A leucine on a loop of the target, an RNA-binding S4 domain-containing protein from Verrucomicrobiota, offers a binder two kinds of grip: a hydrophobic side chain to pack against and a backbone open to hydrogen bonding. The binder here is a nanobody. Every structure and outcome below is computed rather than measured, so each verdict on binding is a prediction from a modelled interface.

Target sequence: MPIGEPDKVRLDRWLWSVRIFKSRNLATEACKKNWVKLDGHPAKPSKEIKVGDVITIKLGPLQKIVSVVGLIEKRTSAAKAGNYVADLTPPEAYEKAKQARLHLAPRIVSKKGIGRPTKKQRRELDDFLYPESSDK

Starting nanobody: EVQLVESGGGVVQPGGSLRLSCAASGFTLGDYDMYWYRQAAGIERELIATILRDGSTKYVDSVKGRFTISRDNSENTMYLQMNSLRAEDTGLYYCARPRRGSRKIGYWGQGTLVTVSS

Predicted complex (target, then binder):
Amino acid sequence: MPIGEPDKVRLDRWLWSVRIFKSRNLATEACKKNWVKLDGHPAKPSKEIKVGDVITIKLGPLQKIVSVVGLIEKRTSAAKAGNYVADLTPPEAYEKAKQARLHLAPRIVSKKGIGRPTKKQRRELDDFLYPESSDK
Amino acid sequence: EVQLVESGGGVVQPGGSLRLSCAASGFTLGDYDMYWYRQAAGIERELIATILRDGSTKYVDSVKGRFTISRDNSENTMYLQMNSLRAEDTGLYYCARPRRGSRKIGYWGQGTLVTVSS
Repeated sequence: MPIGEPDKVRLDRWLWSVRIFKSRNLATEACKKNWVKLDGHPAKPSKEIKVGDVITIKLGPLQKIVSVVGLIEKRTSAAKAGNYVADLTPPEAYEKAKQARLHLAPRIVSKKGIGRPTKKQRRELDDFLYPESSDK
Repeated sequence: EVQLVESGGGVVQPGGSLRLSCAASGFTLGDYDMYWYRQAAGIERELIATILRDGSTKYVDSVKGRFTISRDNSENTMYLQMNSLRAEDTGLYYCARPRRGSRKIGYWGQGTLVTVSS
């Protein structure tokens, strides 16, 4: 067990803590909508996670895959988030999401609505995909 | 100088078995969480199995109970035992390692092809 980390952290709180979602409420709602899976299974926002868990997050056209590297229950800075989360998403998933945003977003909008990000989720996806578009 | 080389792919009938190997060089395999991915034609690579540094394992549902990830630290090699193979398991299989100090995958093997057909 990593030293200095809490013994248990809620899935929704961890997702917010590592900056996958901008707010606790967004993380909780994503879990409730089954956009978040723990080891392939939809998980309640209160589900306790542990180091080594694999979490899949549907962020519009992006299927993001991460592993829990460390437990944290306070929101960390973007620079330090990599100490707690590992990005396992294959590179073609990022390219596909980028193309959907640039050229085919109206054509890719799901009739079910699960493939179309909300206004908040689109902003969060843009921030994650292009974190330094404004300053680097 | 980090290299990952997959082998053991081939053609097998449904219900058959194969064991894939991922030989690692340039690093000590047991110091890293390691991953198997597969890629069917026309789709993105899919994470299918994980072995953590402590030896614990994780699988996606589509392979759970049929595939077993393991490693032999003395040979610096990771394995994927694939049993009860199905046509949908056909694809190119990759092993992968994260970059040191980074939390993203930084090293991939060339892949080994598994074809399940009758």

Numbering is sequential along each chain and follows no antibody scheme. The leucine is target Leu88, which packs against binder Tyr35 and Ile105 while its backbone hydrogen-bonds to binder Tyr37. Binder Arg45 forms a salt bridge with target Glu92, and binder Lys58 pairs with target Asp39 and Asp53.

Each round alters the template, meaning the best design so far. Residues belong to the binder unless marked as the target's.

## Round 1

Problem: Indicate whether Leu52Phe/Lys58Leu/Arg103Ser raises, lowers, or preserves predicted binding.

Solution: It lowers it sharply in the model. In the template, Leu52 grazes target Gly52, Lys58 makes its salt bridges, and Arg103 in CDR3 lies against target Val69, Gly82 and Ala86, hydrogen-bonding to the glycine's backbone. The variant has no reliable placement. Losing the lysine's charge or the arginine's reach could explain this, but the substitutions cannot be judged separately.

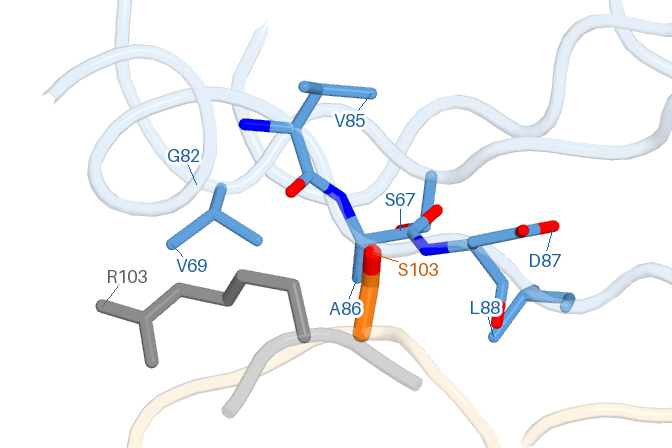
Arg103Ser, with the old side chain in gray, the new in orange, and target residues including Val69, Gly82 and Asp87 in blue. The close-ups each come from a single predicted structure, whose polar contacts are dashed; only those that persist from model to model count as bonds in the text.

## Round 2

Problem: Would Arg99Lys/Lys104Asn/Gly106Leu make the binder better?

Solution: Probably, yes; predicted binding improves, and this becomes the template. Gly106 had no steady partner, whereas Leu106 packs against target Leu88. Position 99 still makes no lasting contact. Lys104 rested on target Asp87, while Asn104 only brushes target Lys64, Asp87 and Tyr94. Elsewhere, Ile105 leaves target Leu88, and Arg103 loses its hydrogen bond to target Gly82 and its packing with target Ala86. The new meeting of leucines may outweigh these losses, though its effect is not isolated.

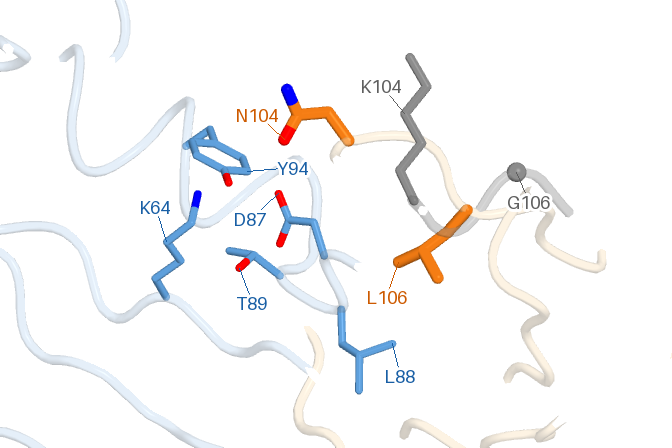
Lys104Asn/Gly106Leu beside target Lys64, Asp87, Leu88 and Tyr94.

## Round 3

Problem: Categorise Lys99Leu: affinity-enhancing, affinity-reducing, or affinity-neutral.

Solution: It is predicted to be strongly affinity-reducing. Lys99 has no steady contact with the target, yet with leucine there the model cannot place the binder confidently. The contacts do not explain this; an effect on the shape of CDR3 is one possibility.

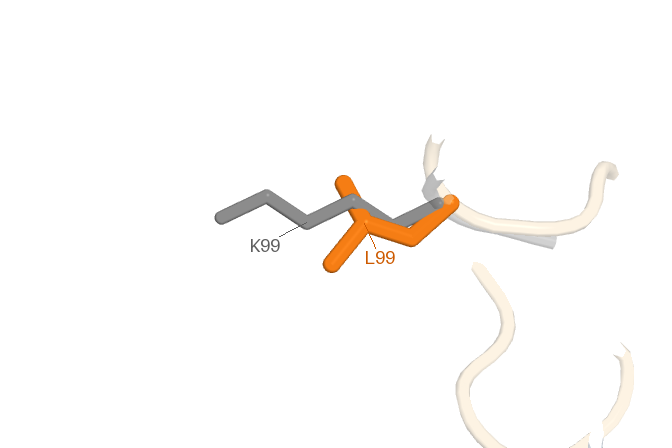
Lys99Leu, with no target residue near enough to draw.

## Round 4

Problem: What would you expect if Leu29Ser/Pro98Leu/Arg100Ile were applied and tested against the target?

Solution: Expect stronger binding, probably; this becomes the template. Pro98 touched target Ala86, and Leu98 reaches target Leu88 as well. Ile100 settles against target Val69, where arginine had no stable contact. Position 29 stays out of the interface. The unchanged Asn104 now hydrogen-bonds to the backbone of target Gly82 and Val85 and packs against target Ala86. Aliphatic side chains plausibly suit this nonpolar patch and help seat the loop, but no single substitution can take the credit.

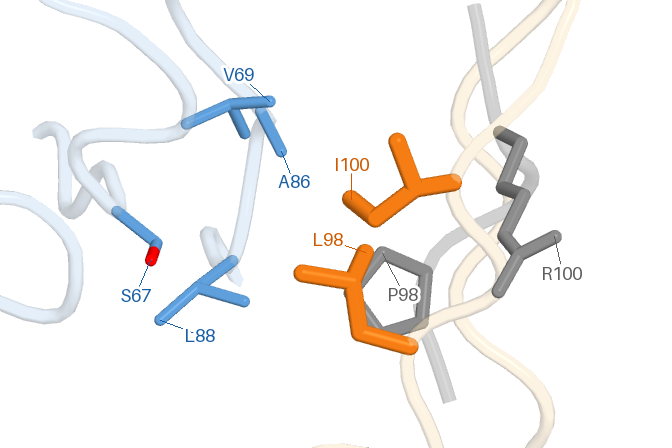
Pro98Leu/Arg100Ile beside target Ser67, Val69, Ala86 and Leu88.

## Round 5

Problem: Would you keep the Asp31Phe/Ser102Tyr/Leu106Gly variant or drop it?

Solution: Drop it; predicted binding suffers badly, and no dependable complex emerges. Neither Asp31 nor Ser102 had a steady partner, while Leu106 covered target Leu88. Glycine removes that side chain and may loosen the loop, though the new aromatic rings could also be responsible.

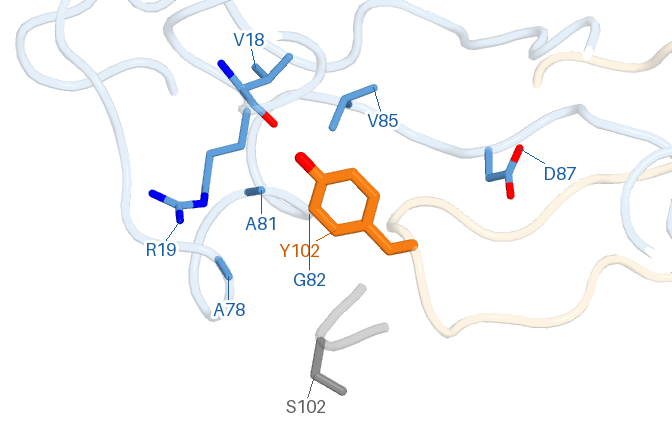
Ser102Tyr, with target residues including Val18, Arg19, Ala81 and Gly82.

## Round 6

Problem: Indicate whether Lys58Met/Ile100Met/Leu106Trp raises, lowers, or preserves predicted binding.

Solution: It lowers predicted binding greatly, leaving the binder's position uncertain. Methionine approaches lysine's length but cannot form salt bridges with target Asp39 and Asp53. The other substitutions put a more flexible chain where Ile100 met target Val69 and a bulky ring where Leu106 met target Leu88. Any of these could contribute.

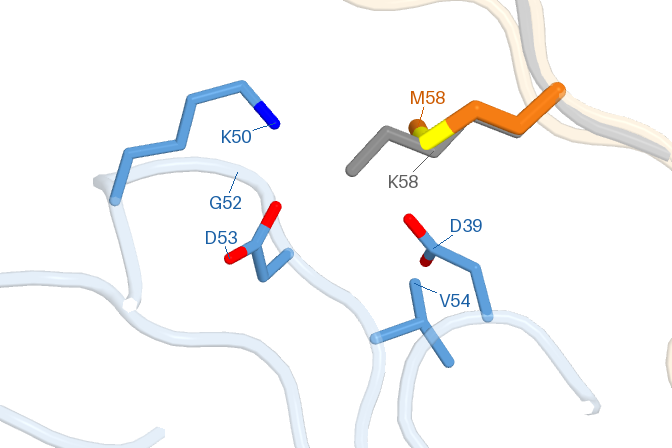
Lys58Met, with target Asp39, Lys50, Gly52 and Asp53.

## Round 7

Problem: Would Lys58Phe/Leu98Val/Ile100Arg make the binder better?

Solution: Probably not; it looks far worse in the model, which finds no convincing arrangement. Phenylalanine cannot replace the salt bridges of Lys58, valine has less reach than the leucine touching target Ala86 and Leu88, and arginine puts charge where isoleucine met target Val69. Their individual costs are unresolved.

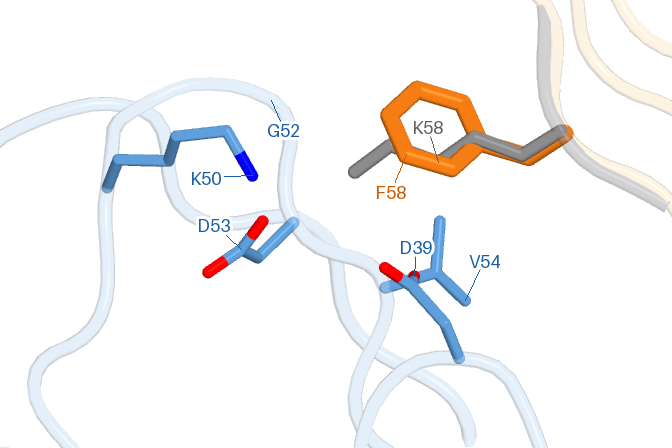
Lys58Phe, with target Asp39, Lys50, Asp53 and Val54.

## Round 8

Problem: Categorise Leu98Phe/Ile100Pro/Asn104Asp: affinity-enhancing, affinity-reducing, or affinity-neutral.

Solution: The prediction is affinity-reducing, by a wide margin, with no trustworthy pose. Phenylalanine adds bulk where Leu98 met target Ala86 and Leu88, and proline constrains the backbone where Ile100 met target Val69. Aspartate resembles asparagine in shape, but its side chain cannot donate hydrogen bonds to the backbone of target Gly82 and Val85. Each is a possible cause.

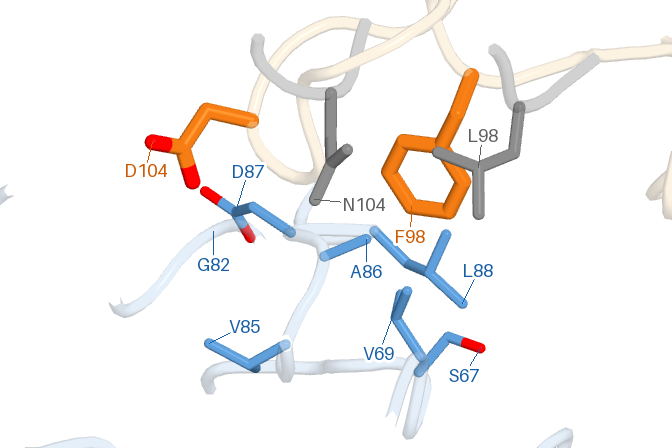
Leu98Phe/Asn104Asp, with target Gly82, Val85, Ala86 and Leu88.

## Round 9

Problem: What would you expect if Ile100Arg/Asn104Ala/Leu106Gly were tested against the target?

Solution: Expect weaker binding, likely. Arg100 and Gly106 give up the packing with target Val69 and Leu88, and Ala104 trades the asparagine's hydrogen bonds for a faint touch on target Asp87. The binder shifts: Arg103 and Ile105 gain backbone hydrogen bonds with target Asp87, while Leu52 and Lys58 lose hold of target Gly52. The gains apparently fall short of the losses.

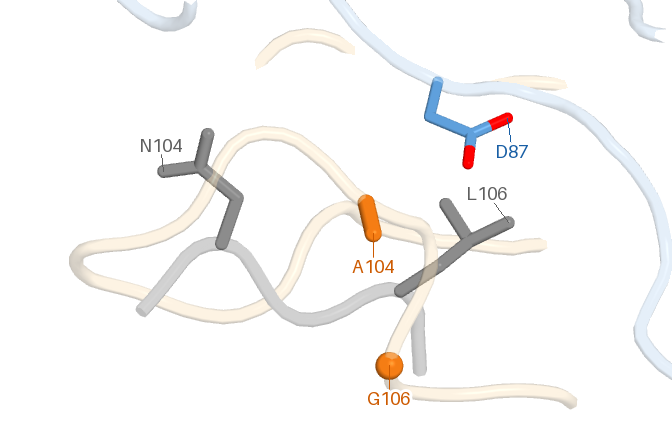
Asn104Ala/Leu106Gly, with target Asp87.

## Round 10

Problem: Would you keep the Lys58Asn/Leu98Tyr/Asn104Ile variant or drop it?

Solution: Drop it; computed binding falls steeply, and the complex cannot be modelled with confidence. Asn58 lacks the charge that paired with the target's aspartates, Tyr98 is larger than the leucine on target Ala86, and Ile104 has no side-chain amide to offer the target's backbone. This round cannot say which matters most.

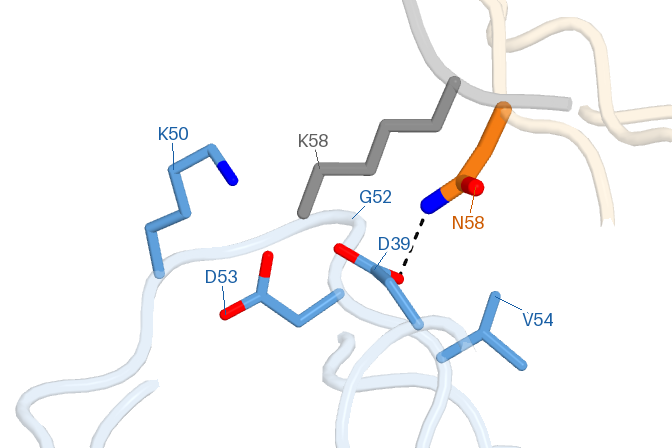
Lys58Asn, with target Asp39, Lys50, Gly52 and Asp53.

## Round 11

Problem: Indicate whether Leu98Tyr alone raises, lowers, or preserves predicted binding.

Solution: It lowers predicted binding severely. Leucine fitted against target Ala86 and Leu88, whereas tyrosine yields no reliable pose. The space may be too tight for a rigid ring with a polar tip. The earlier phenylalanine and valine variants are consistent with a need for leucine's shape, although both carried other substitutions.

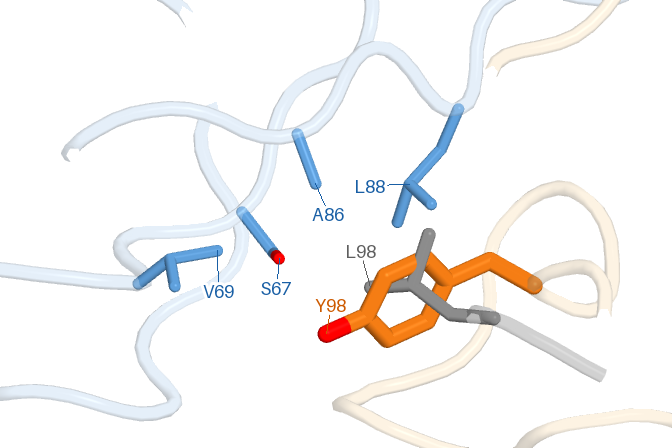
Leu98Tyr, with target Ser67, Val69, Ala86 and Leu88.

## Round 12

Problem: Would Asn104Val make the binder better?

Solution: Probably not; the prediction is much worse, and the binder's placement becomes doubtful. Valine's side chain cannot hydrogen-bond to target Gly82 and Val85, which suggests that the amide matters. Alanine also lacked it in round 9, yet that variant kept a pose, so valine's branching may carry an extra cost.

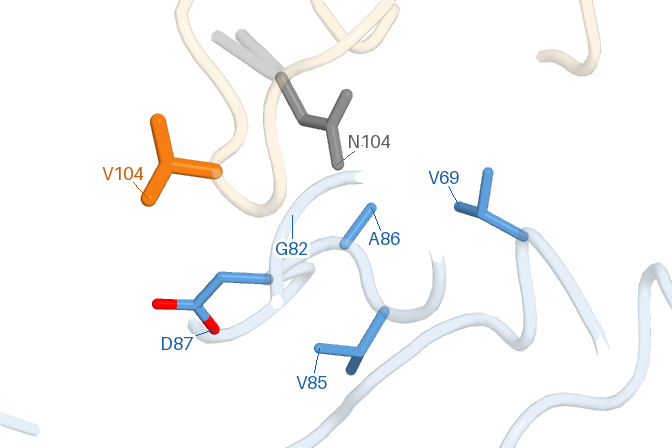
Asn104Val, with target Gly82, Val85, Ala86 and Asp87.

## Round 13

Problem: Categorise Ser102Pro: affinity-enhancing, affinity-reducing, or affinity-neutral.

Solution: It is predicted to be affinity-enhancing, and the variant becomes the template. Neither serine nor proline touches the target steadily, so direct contacts offer no explanation. Proline restricts backbone rotation and may steady CDR3 in a shape that presents Ile100 and Asn104 well.

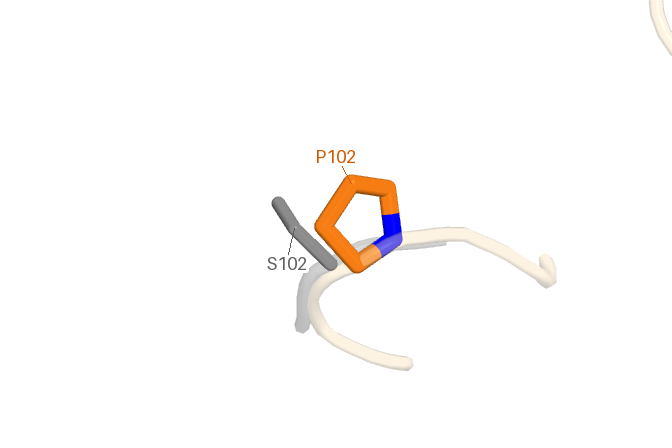
Ser102Pro, with no target residue near enough to draw.

## Round 14

Problem: What would you expect if Ile100Phe were applied to the template?

Solution: Expect much weaker binding, likely. Phenylalanine still packs against target Val69, but the binder shifts, parting Leu47 from target Val54 and Trp108 from target Pro90. The larger ring seems to keep its local contact at the expense of framework packing elsewhere.

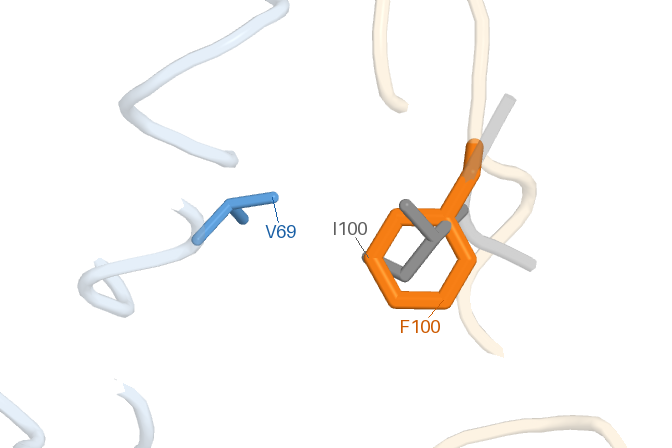
Ile100Phe beside target Val69.

## Round 15

Problem: Would you keep the Lys58Glu variant or drop it?

Solution: Drop it; modelled binding suffers heavily. Lysine formed salt bridges with target Asp39 and Asp53 and a hydrogen bond to the backbone of target Gly52. Glutamate loses these and rests against target Asp39, placing like charges together. Despite the nearby target Lys50, this spot appears to favor a positive charge, in keeping with every other replacement of Lys58.

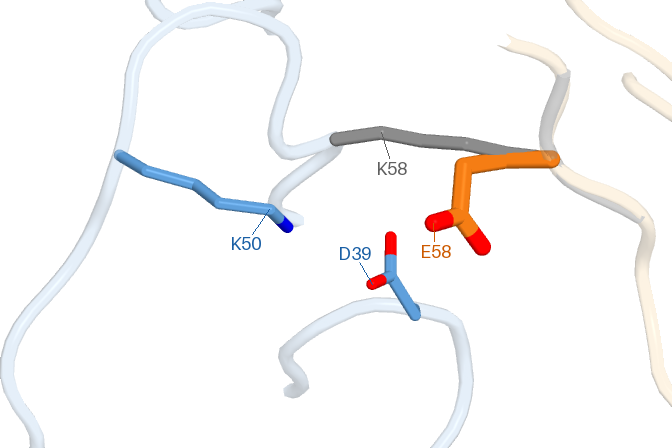
Lys58Glu, with target Asp39 and Lys50.

## What this target wants

The best design comes from round 13 and is predicted to bind far better than the start. It carries Leu29Ser/Pro98Leu/Arg99Lys/Arg100Ile/Ser102Pro/Lys104Asn/Gly106Leu.

Final nanobody: EVQLVESGGGVVQPGGSLRLSCAASGFTSGDYDMYWYRQAAGIERELIATILRDGSTKYVDSVKGRFTISRDNSENTMYLQMNSLRAEDTGLYYCARLKIGPRNILYWGQGTLVTVSS

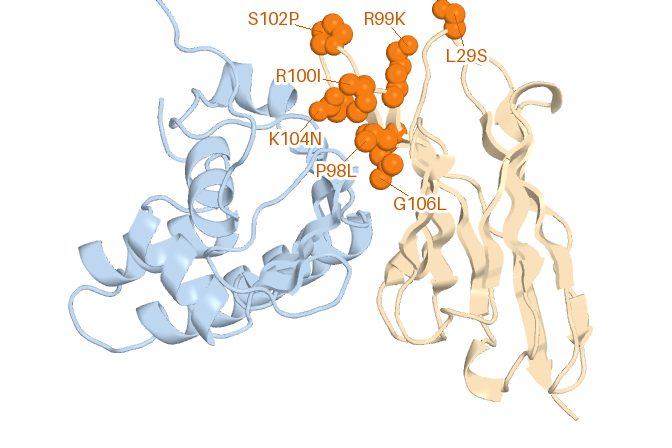
The final complex, with the target in pale blue, the binder in pale orange, and side chains that differ from the start as orange spheres.

The predictions favor medium-sized aliphatic side chains in CDR3: Leu98 on target Ala86, Ile100 on target Val69 and Leu106 on target Leu88. They also favor an amide at 104, bonding to the backbone of target Gly82 and Val85, and a positive Lys58 in CDR2, facing target Asp39 and Asp53. Without any steady target contact, proline is preferred to serine at 102, and lysine to leucine at 99.

Other contacts come from positions that are never varied, so their best side chains are unknown. Tyr35 and Tyr37 hold target Leu88, Arg45 and Glu44 pair with target Glu92 and Lys96 respectively, and Trp108 covers target Pro90 and Pro91.

The predictions argue against aromatic rings at 98 or 100, removing or reversing the charge at 58, and giving up the amide at 104. Glycine and tryptophan at 106 also look unfavorable, though they appear only alongside other substitutions.